# A nanobody against archaeal ribosomal protein uL13

A tryptophan sits on a helix of uL13, a protein of the archaeal large ribosomal subunit, and the starting nanobody gathers around it. All three binding loops (the CDRs) touch this ring, as does a framework leucine.

Target sequence: MTVIDAEGAILGRLASEVAKRVLRGEEIVIVNAEMVVITGNKDWIIKTYQEEREKKNVANPRRFGPKFPRRPDDILRRTIRKMLPYKKPKGREAFKRVKVYVGNPKNLTVDEKISHKLNTTKYITLAELSKHLGAKF

Starting nanobody: QVQLVESGGGLVQAGGSLRLSCAASGYPFSRLPFGWYRQAPGKERELVAGITSRGRYTYYADSVKGRFTISRDNAKNTVYLQMNSLKPEDTAVYYCAAGRFPYNEFEYWGQGTQVTVSS

Computed backbone of the complex, before any changes:
Amino acid sequence: MTVIDAEGAILGRLASEVAKRVLRGEEIVIVNAEMVVITGNKDWIIKTYQEEREKKNVANPRRFGPKFPRRPDDILRRTIRKMLPYKKPKGREAFKRVKVYVGNPKNLTVDEKISHKLNTTKYITLAELSKHLGAKF
Amino acid sequence: QVQLVESGGGLVQAGGSLRLSCAASGYPFSRLPFGWYRQAPGKERELVAGITSRGRYTYYADSVKGRFTISRDNAKNTVYLQMNSLKPEDTAVYYCAAGRFPYNEFEYWGQGTQVTVSS
Repeated sequence: MTVIDAEGAILGRLASEVAKRVLRGEEIVIVNAEMVVITGNKDWIIKTYQEEREKKNVANPRRFGPKFPRRPDDILRRTIRKMLPYKKPKGREAFKRVKVYVGNPKNLTVDEKISHKLNTTKYITLAELSKHLGAKF
Repeated sequence: QVQLVESGGGLVQAGGSLRLSCAASGYPFSRLPFGWYRQAPGKERELVAGITSRGRYTYYADSVKGRFTISRDNAKNTVYLQMNSLKPEDTAVYYCAAGRFPYNEFEYWGQGTQVTVSS
């Protein structure tokens, strides 16, 4: 089991790295998910997430399917799942090896920190994005 | 994977208009948000307009608000940028870009089309 502090990690890059490691059999716990960032124009990012949430909430015949993730931990977990071959048993077993927390509620000792150098000043944290989506955490 | 081909660039007089098109293939077009970026010589690429996958929301940089309009036609797999009241400072290579939710980072890019606005 590897505990990763994700503060300052870029969402897509973090999710890709974690997906590769859990496919190889590693068990990973991610803490501080709310401090993960998405690079790009903040207003644009919020608008794209808002449309996706509304898309899931419209009278789509699949409305009874998975809810749109609004919390930081749910957003990160869903992003990792999308990078796994989830239709196959291998992908589903790999996804069971990942746990994601807002903060560090179990006071786990951190084994590794993943953060990324930002080449831009434009970004949004998952904490801020989640607040715009109406999540409490 | 996703292929993006821009067209409609060219030379235009200040105050004139151009309409850029971006034809997309290789992925369900209706699932992709799109943006138009531009890059002038010696400057960084900037997002000038964006449109969400269903087209409900749009984004415009302050420098182009009221002059540029982004739209999409999901039946034709095409994104448009209508550029009115063009200024010499709009001169740049314009790139169509598509992202994938949930990353919201643009990972697919066209080759670019030159827009030149003469005074």

Every structure and binding outcome here is computed, and none is measured. Numbering runs sequentially along each chain, with no antibody scheme.

The tryptophan is the target's Trp44. Two helical turns along, its Glu51 takes hydrogen bonds from the nanobody's CDR2, while CDR3 reaches toward target Tyr49, Thr79 and Met83. Each trial makes one substitution in the best design so far and is compared with that design.

## CDR3 and the surroundings of target Trp44

E105L, in CDR3, makes no real difference in silico and is not kept. The glutamate hydrogen-bonds to target Thr39, which leucine only grazes, so that bond seems to contribute little.

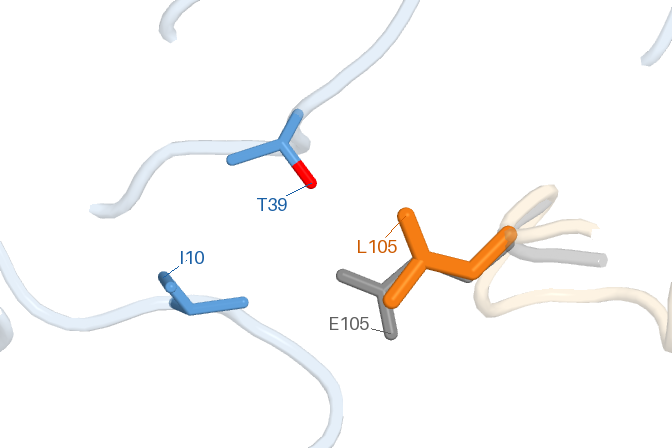
E105L beside target Ile10 and Thr39, with the old side chain gray, the new one orange and target residues blue. The close-ups each come from a single predicted structure, whose polar contacts are dashed; the text goes by what most predictions agree on, which may be fewer bonds.

P102F leaves the nanobody about as likely to bind, by the model, so proline stays. The backbone hydrogen bond to target Tyr49 survives, and the side chain trades target Thr79 for Phe68 and Lys82. Nanobody Asn104 and Glu105 lose their hydrogen bonds to the target, which may offset the new packing.

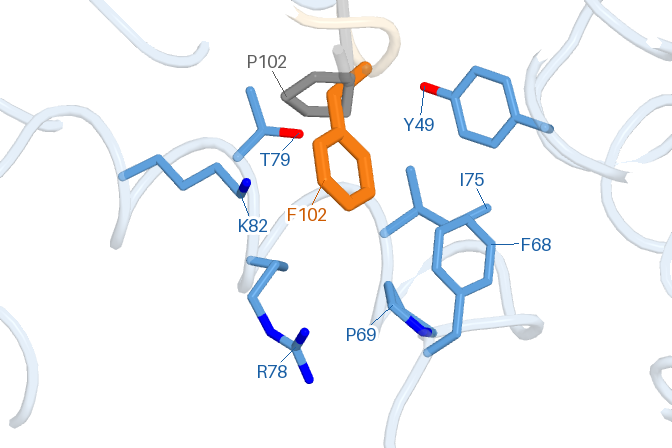
P102F with target Tyr49, Phe68, Thr79 and Lys82 among its neighbors.

G50S, at the start of CDR2, underperforms in silico and is dropped. Glycine lies at the very edge of target Trp44, and the serine variant cannot be placed on the target with confidence. There may be no room for a side chain, but there are no reliable contacts to confirm it.

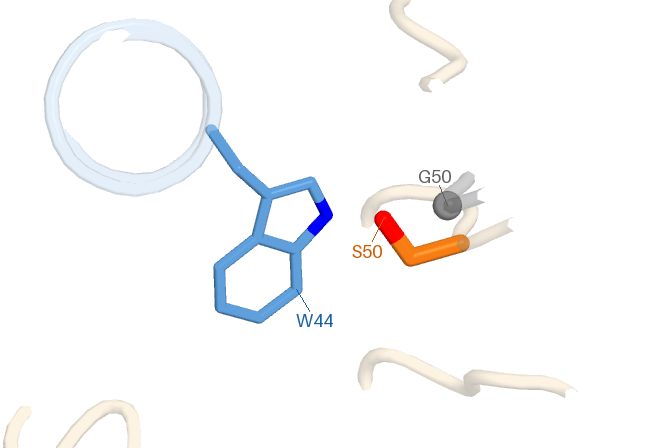
G50S next to target Trp44.

Back in CDR3, F101Y performs much like the starting design in silico and is set aside. Phenylalanine rests against target Tyr49, Glu52 and Phe68, whereas tyrosine meets Phe68, Arg78 and Lys82. Nanobody Pro102 and Tyr103 give up contacts, so this looks like an even exchange.

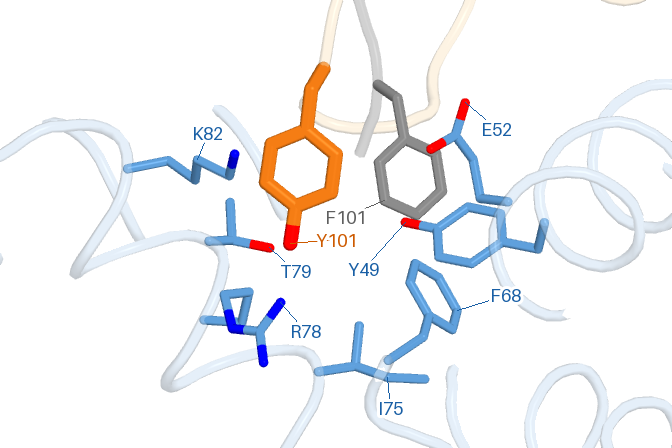
F101Y among target Tyr49, Glu52, Phe68, Arg78 and Lys82.

P33R, in CDR1, outperforms the starting design in silico and becomes the best design so far. Proline touches only Trp44 on the target, while arginine also reaches Thr48, one turn along the helix. Its long, flexible side chain plausibly helps by spanning both. CDR3 shifts as well: Phe101 loses its packing, Pro102 settles against target Thr48 and Tyr49, and Tyr103 picks up target Leu11.

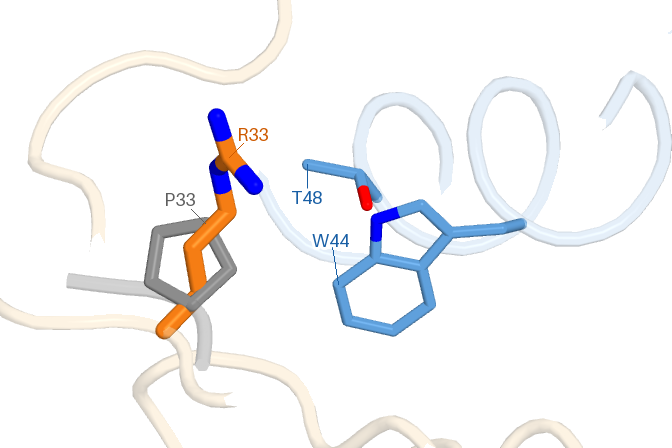
P33R with target Trp44 and Thr48.

## CDR2 along the helix

With Y57F, the nanobody is less likely to bind, by the model, and tyrosine stays. Nanobody Tyr57 lies across target Lys47, Gln50, Glu51 and Glu54, and hydrogen-bonds to Glu54. Phenylalanine lacks only the hydroxyl, yet retains just the Lys47 and Glu51 contacts. The hydroxyl probably helps hold the ring along this polar face.

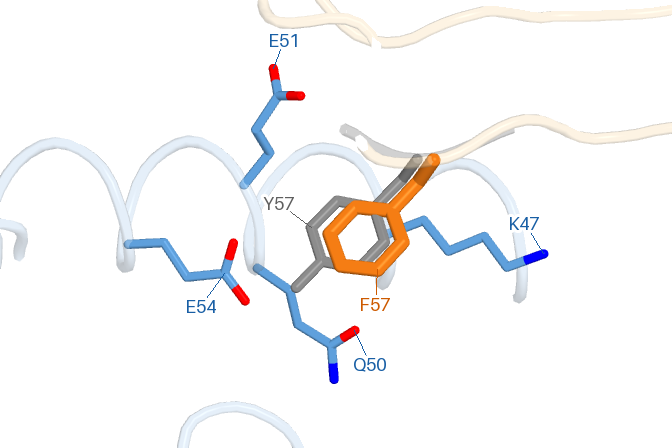
Y57F against target Lys47, Gln50, Glu51 and Glu54.

Y57N also underperforms in silico and is discarded. Asparagine touches target Lys47 and hydrogen-bonds to Glu51, but no longer reaches Gln50 or Glu54. Nanobody Ser53 and Arg56 lose their own hydrogen bonds to Glu51, suggesting that a short polar group cannot support the loop as tyrosine does.

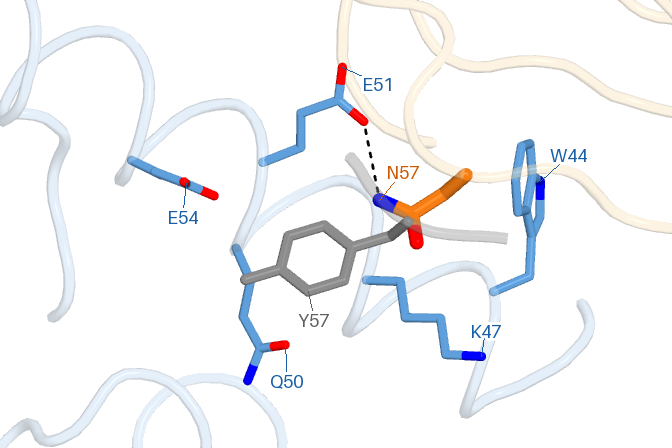
Y57N with target Trp44, Lys47, Gln50, Glu51 and Glu54.

Y57T makes binding far less likely, by the model, and is rejected. Of tyrosine's partners on the target, threonine keeps only Lys47. Nanobody Ser53 lets go of target Glu51, and nanobody Arg33 of target Trp44. A new contact between nanobody Tyr103 and target Tyr49 apparently cannot make up for these losses.

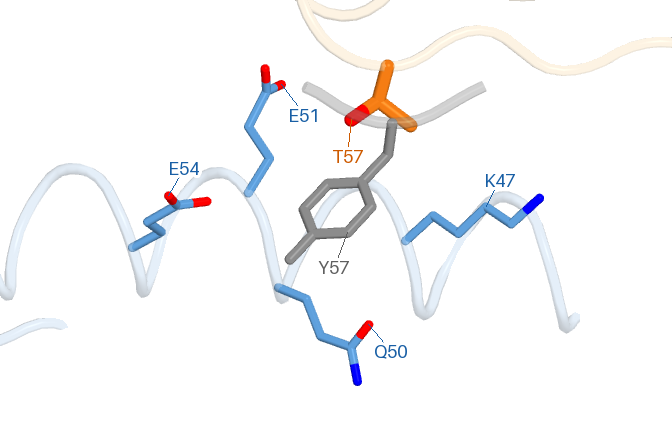
Y57T beside target Lys47, Gln50, Glu51 and Glu54.

## CDR3 and CDR2 around target Tyr49 and Glu51

P102T outperforms the best design so far in silico and is carried forward with Arg33. Proline leans on target Thr48 and Tyr49. Threonine keeps both, adds Glu52, and hydrogen-bonds to Tyr49 through backbone and side chain. Unlike proline or the phenylalanine tried earlier, it offers a hydroxyl, which may suit this polar patch. Nanobody Glu105 also gains contacts with target Trp44 and the Asn41 backbone, though nanobody Arg54 comes near the like charge of target Lys55.

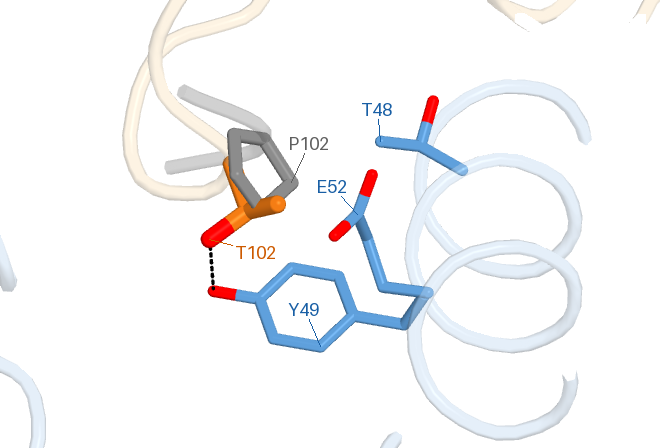
P102T with target Thr48, Tyr49 and Glu52.

Y57P is less likely to bind, by the model, and is not adopted. Proline holds none of tyrosine's contacts, and nanobody Ser53 again loses its bonds to target Glu51. A salt bridge appears between nanobody Arg33 and target Glu52, but seemingly does not repay the loss of the aromatic ring.

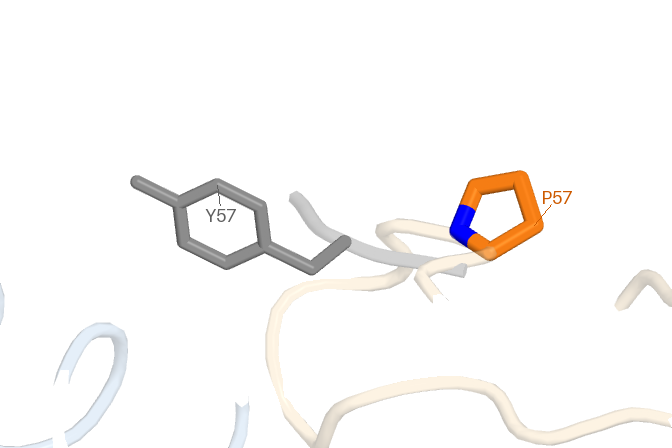
Y57P, with the old nanobody laid onto the new pose and no target residue near enough to draw.

E107D, in CDR3, makes the nanobody more likely to bind, by the model, and joins the best design so far. The substitution shortens the side chain and keeps its charge. Neither residue has a lasting contact with the target, and nanobody Thr102 loses its packing against target Thr48. The contacts do not explain this gain.

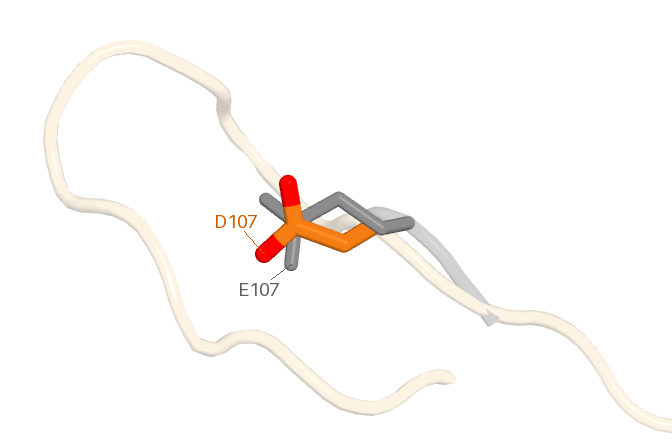
E107D, with no target residue near enough to draw.

R54I comes out about level in silico, so arginine remains. Isoleucine preserves the backbone hydrogen bond to target Glu51 and the packing against Glu51 and Lys55, although nanobody Arg56 stops leaning on Glu51. Position 54 appears to work through its backbone and side-chain carbons, with little need for charge.

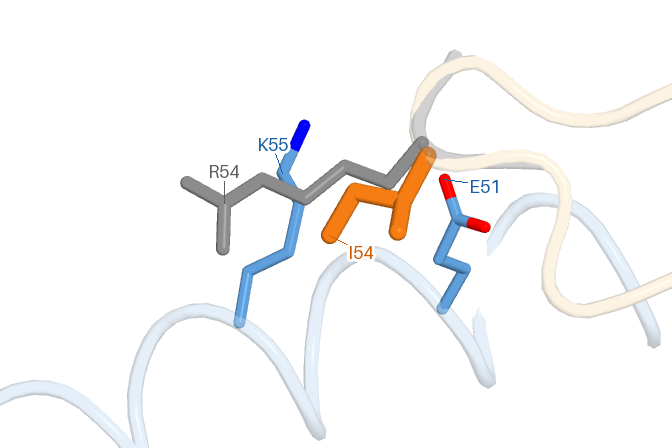
R54I beside target Glu51 and Lys55.

## The Met83 patch and the helix face of the target

Y103W leaves the modelled likelihood of binding about unchanged and is not kept. Tyrosine covers target Leu11, Gly12, Thr79 and Met83, and tryptophan covers the same residues plus Lys82. Either aromatic side chain seems adequate for this largely nonpolar patch.

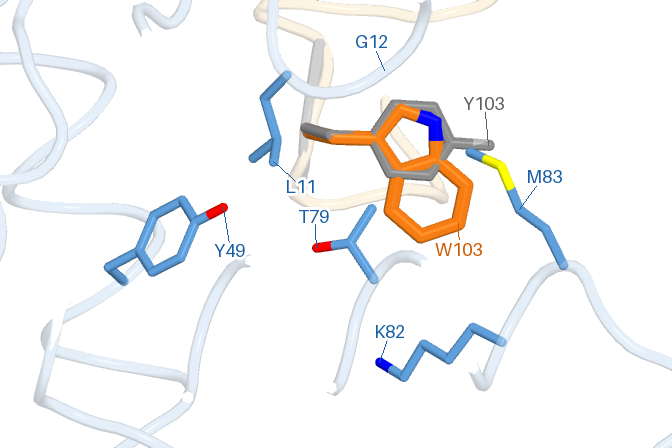
Y103W with target Leu11, Gly12, Thr79, Lys82 and Met83.

R33N underperforms by a wide margin in silico, and arginine stays. Asparagine still touches target Trp44 but, like the original proline, misses Thr48, which supports the idea that reach matters here. Nanobody Thr52 and Phe101 move against Thr48, but the backbone hydrogen bonds from nanobody Gly55 and Thr102 to target Glu51 and Tyr49, respectively, disappear.

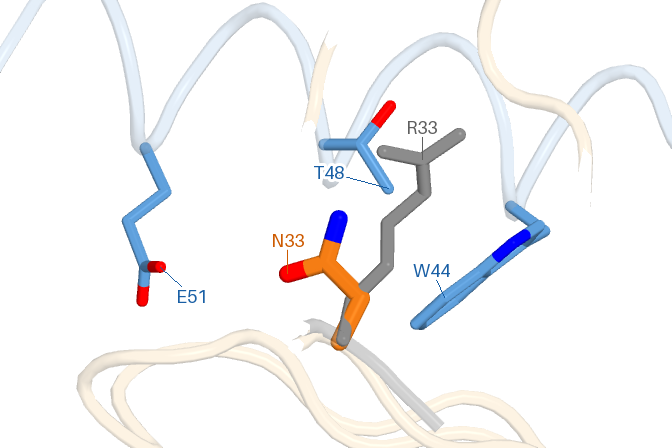
R33N near target Trp44, Thr48 and Glu51.

With Y103G, binding becomes far less likely, by the model, and the substitution is dropped. Glycine only skims target Leu11, Gly12, Ile38 and Tyr49, and the ring's contacts with Thr79 and Met83 are gone. Leaving that surface uncovered is the likely cost, despite a new contact between nanobody Thr52 and target Thr48.

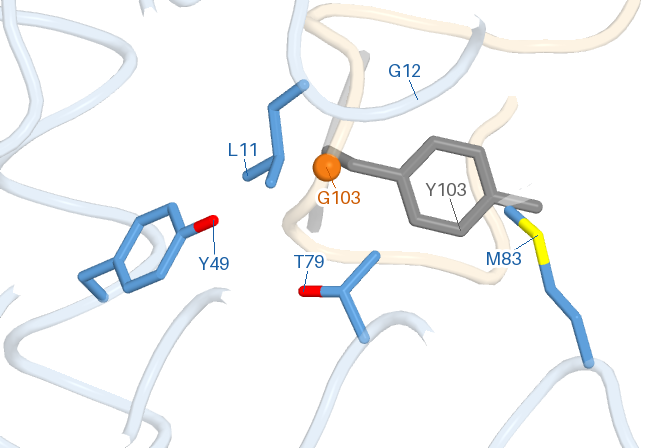
Y103G with target Leu11, Gly12, Tyr49, Thr79 and Met83.

T58V, in CDR2, roughly matches the best design so far in silico, and threonine is retained. Its backbone hydrogen bond to target Lys47 gives way to a glancing contact with the similarly shaped valine, so that bond looks dispensable.

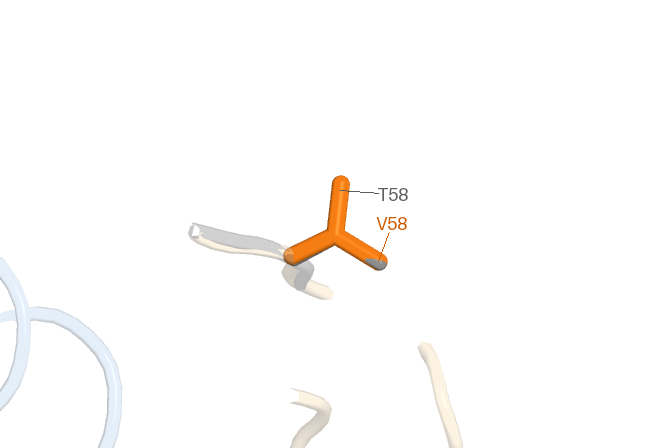
T58V, with no target residue close enough to show.

## The whole interface

The overall best design is P33R+P102T+E107D. It far outperforms the starting nanobody in silico, and its interface is predicted with confidence.

Final nanobody: QVQLVESGGGLVQAGGSLRLSCAASGYPFSRLRFGWYRQAPGKERELVAGITSRGRYTYYADSVKGRFTISRDNAKNTVYLQMNSLKPEDTAVYYCAAGRFTYNEFDYWGQGTQVTVSS

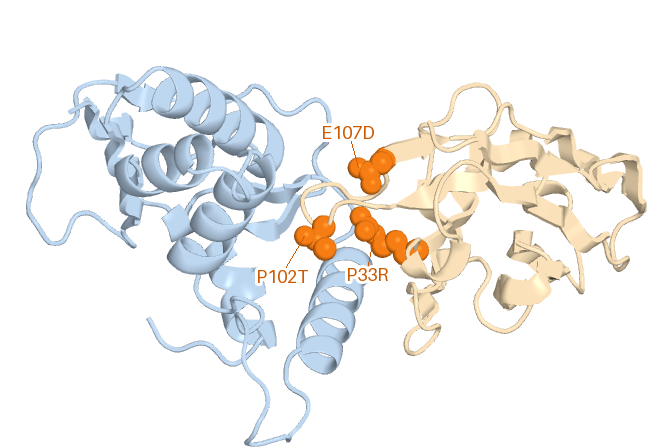
The final complex, with the target pale blue, the nanobody pale orange and the side chains of P33R+P102T+E107D as orange spheres.

The predictions favor a binder that surrounds target Trp44 and grips target Glu51. Nanobody Arg33, Leu47, Thr52, Tyr59 and Phe106 enclose the tryptophan, while residues 52 to 56 hydrogen-bond to the glutamate, largely through their backbone.

On the nanobody, they favor a long arginine at 33 to span target Trp44 and Thr48, and tyrosine at 57, with its ring along the helix and its hydroxyl at target Glu54. Position 103 calls for a large aromatic side chain over target Leu11 and Met83. Threonine does best of the residues tried at 102, beside target Tyr49, and aspartate is preferred to glutamate at 107 for reasons the contacts leave open.

Nanobody positions 54, 58, 101 and 105 each tolerate the one substitution tried. The changes to avoid, by the model, are serine in place of Gly50, a short side chain at 33, removing the ring at 103, and replacing Tyr57, even with phenylalanine.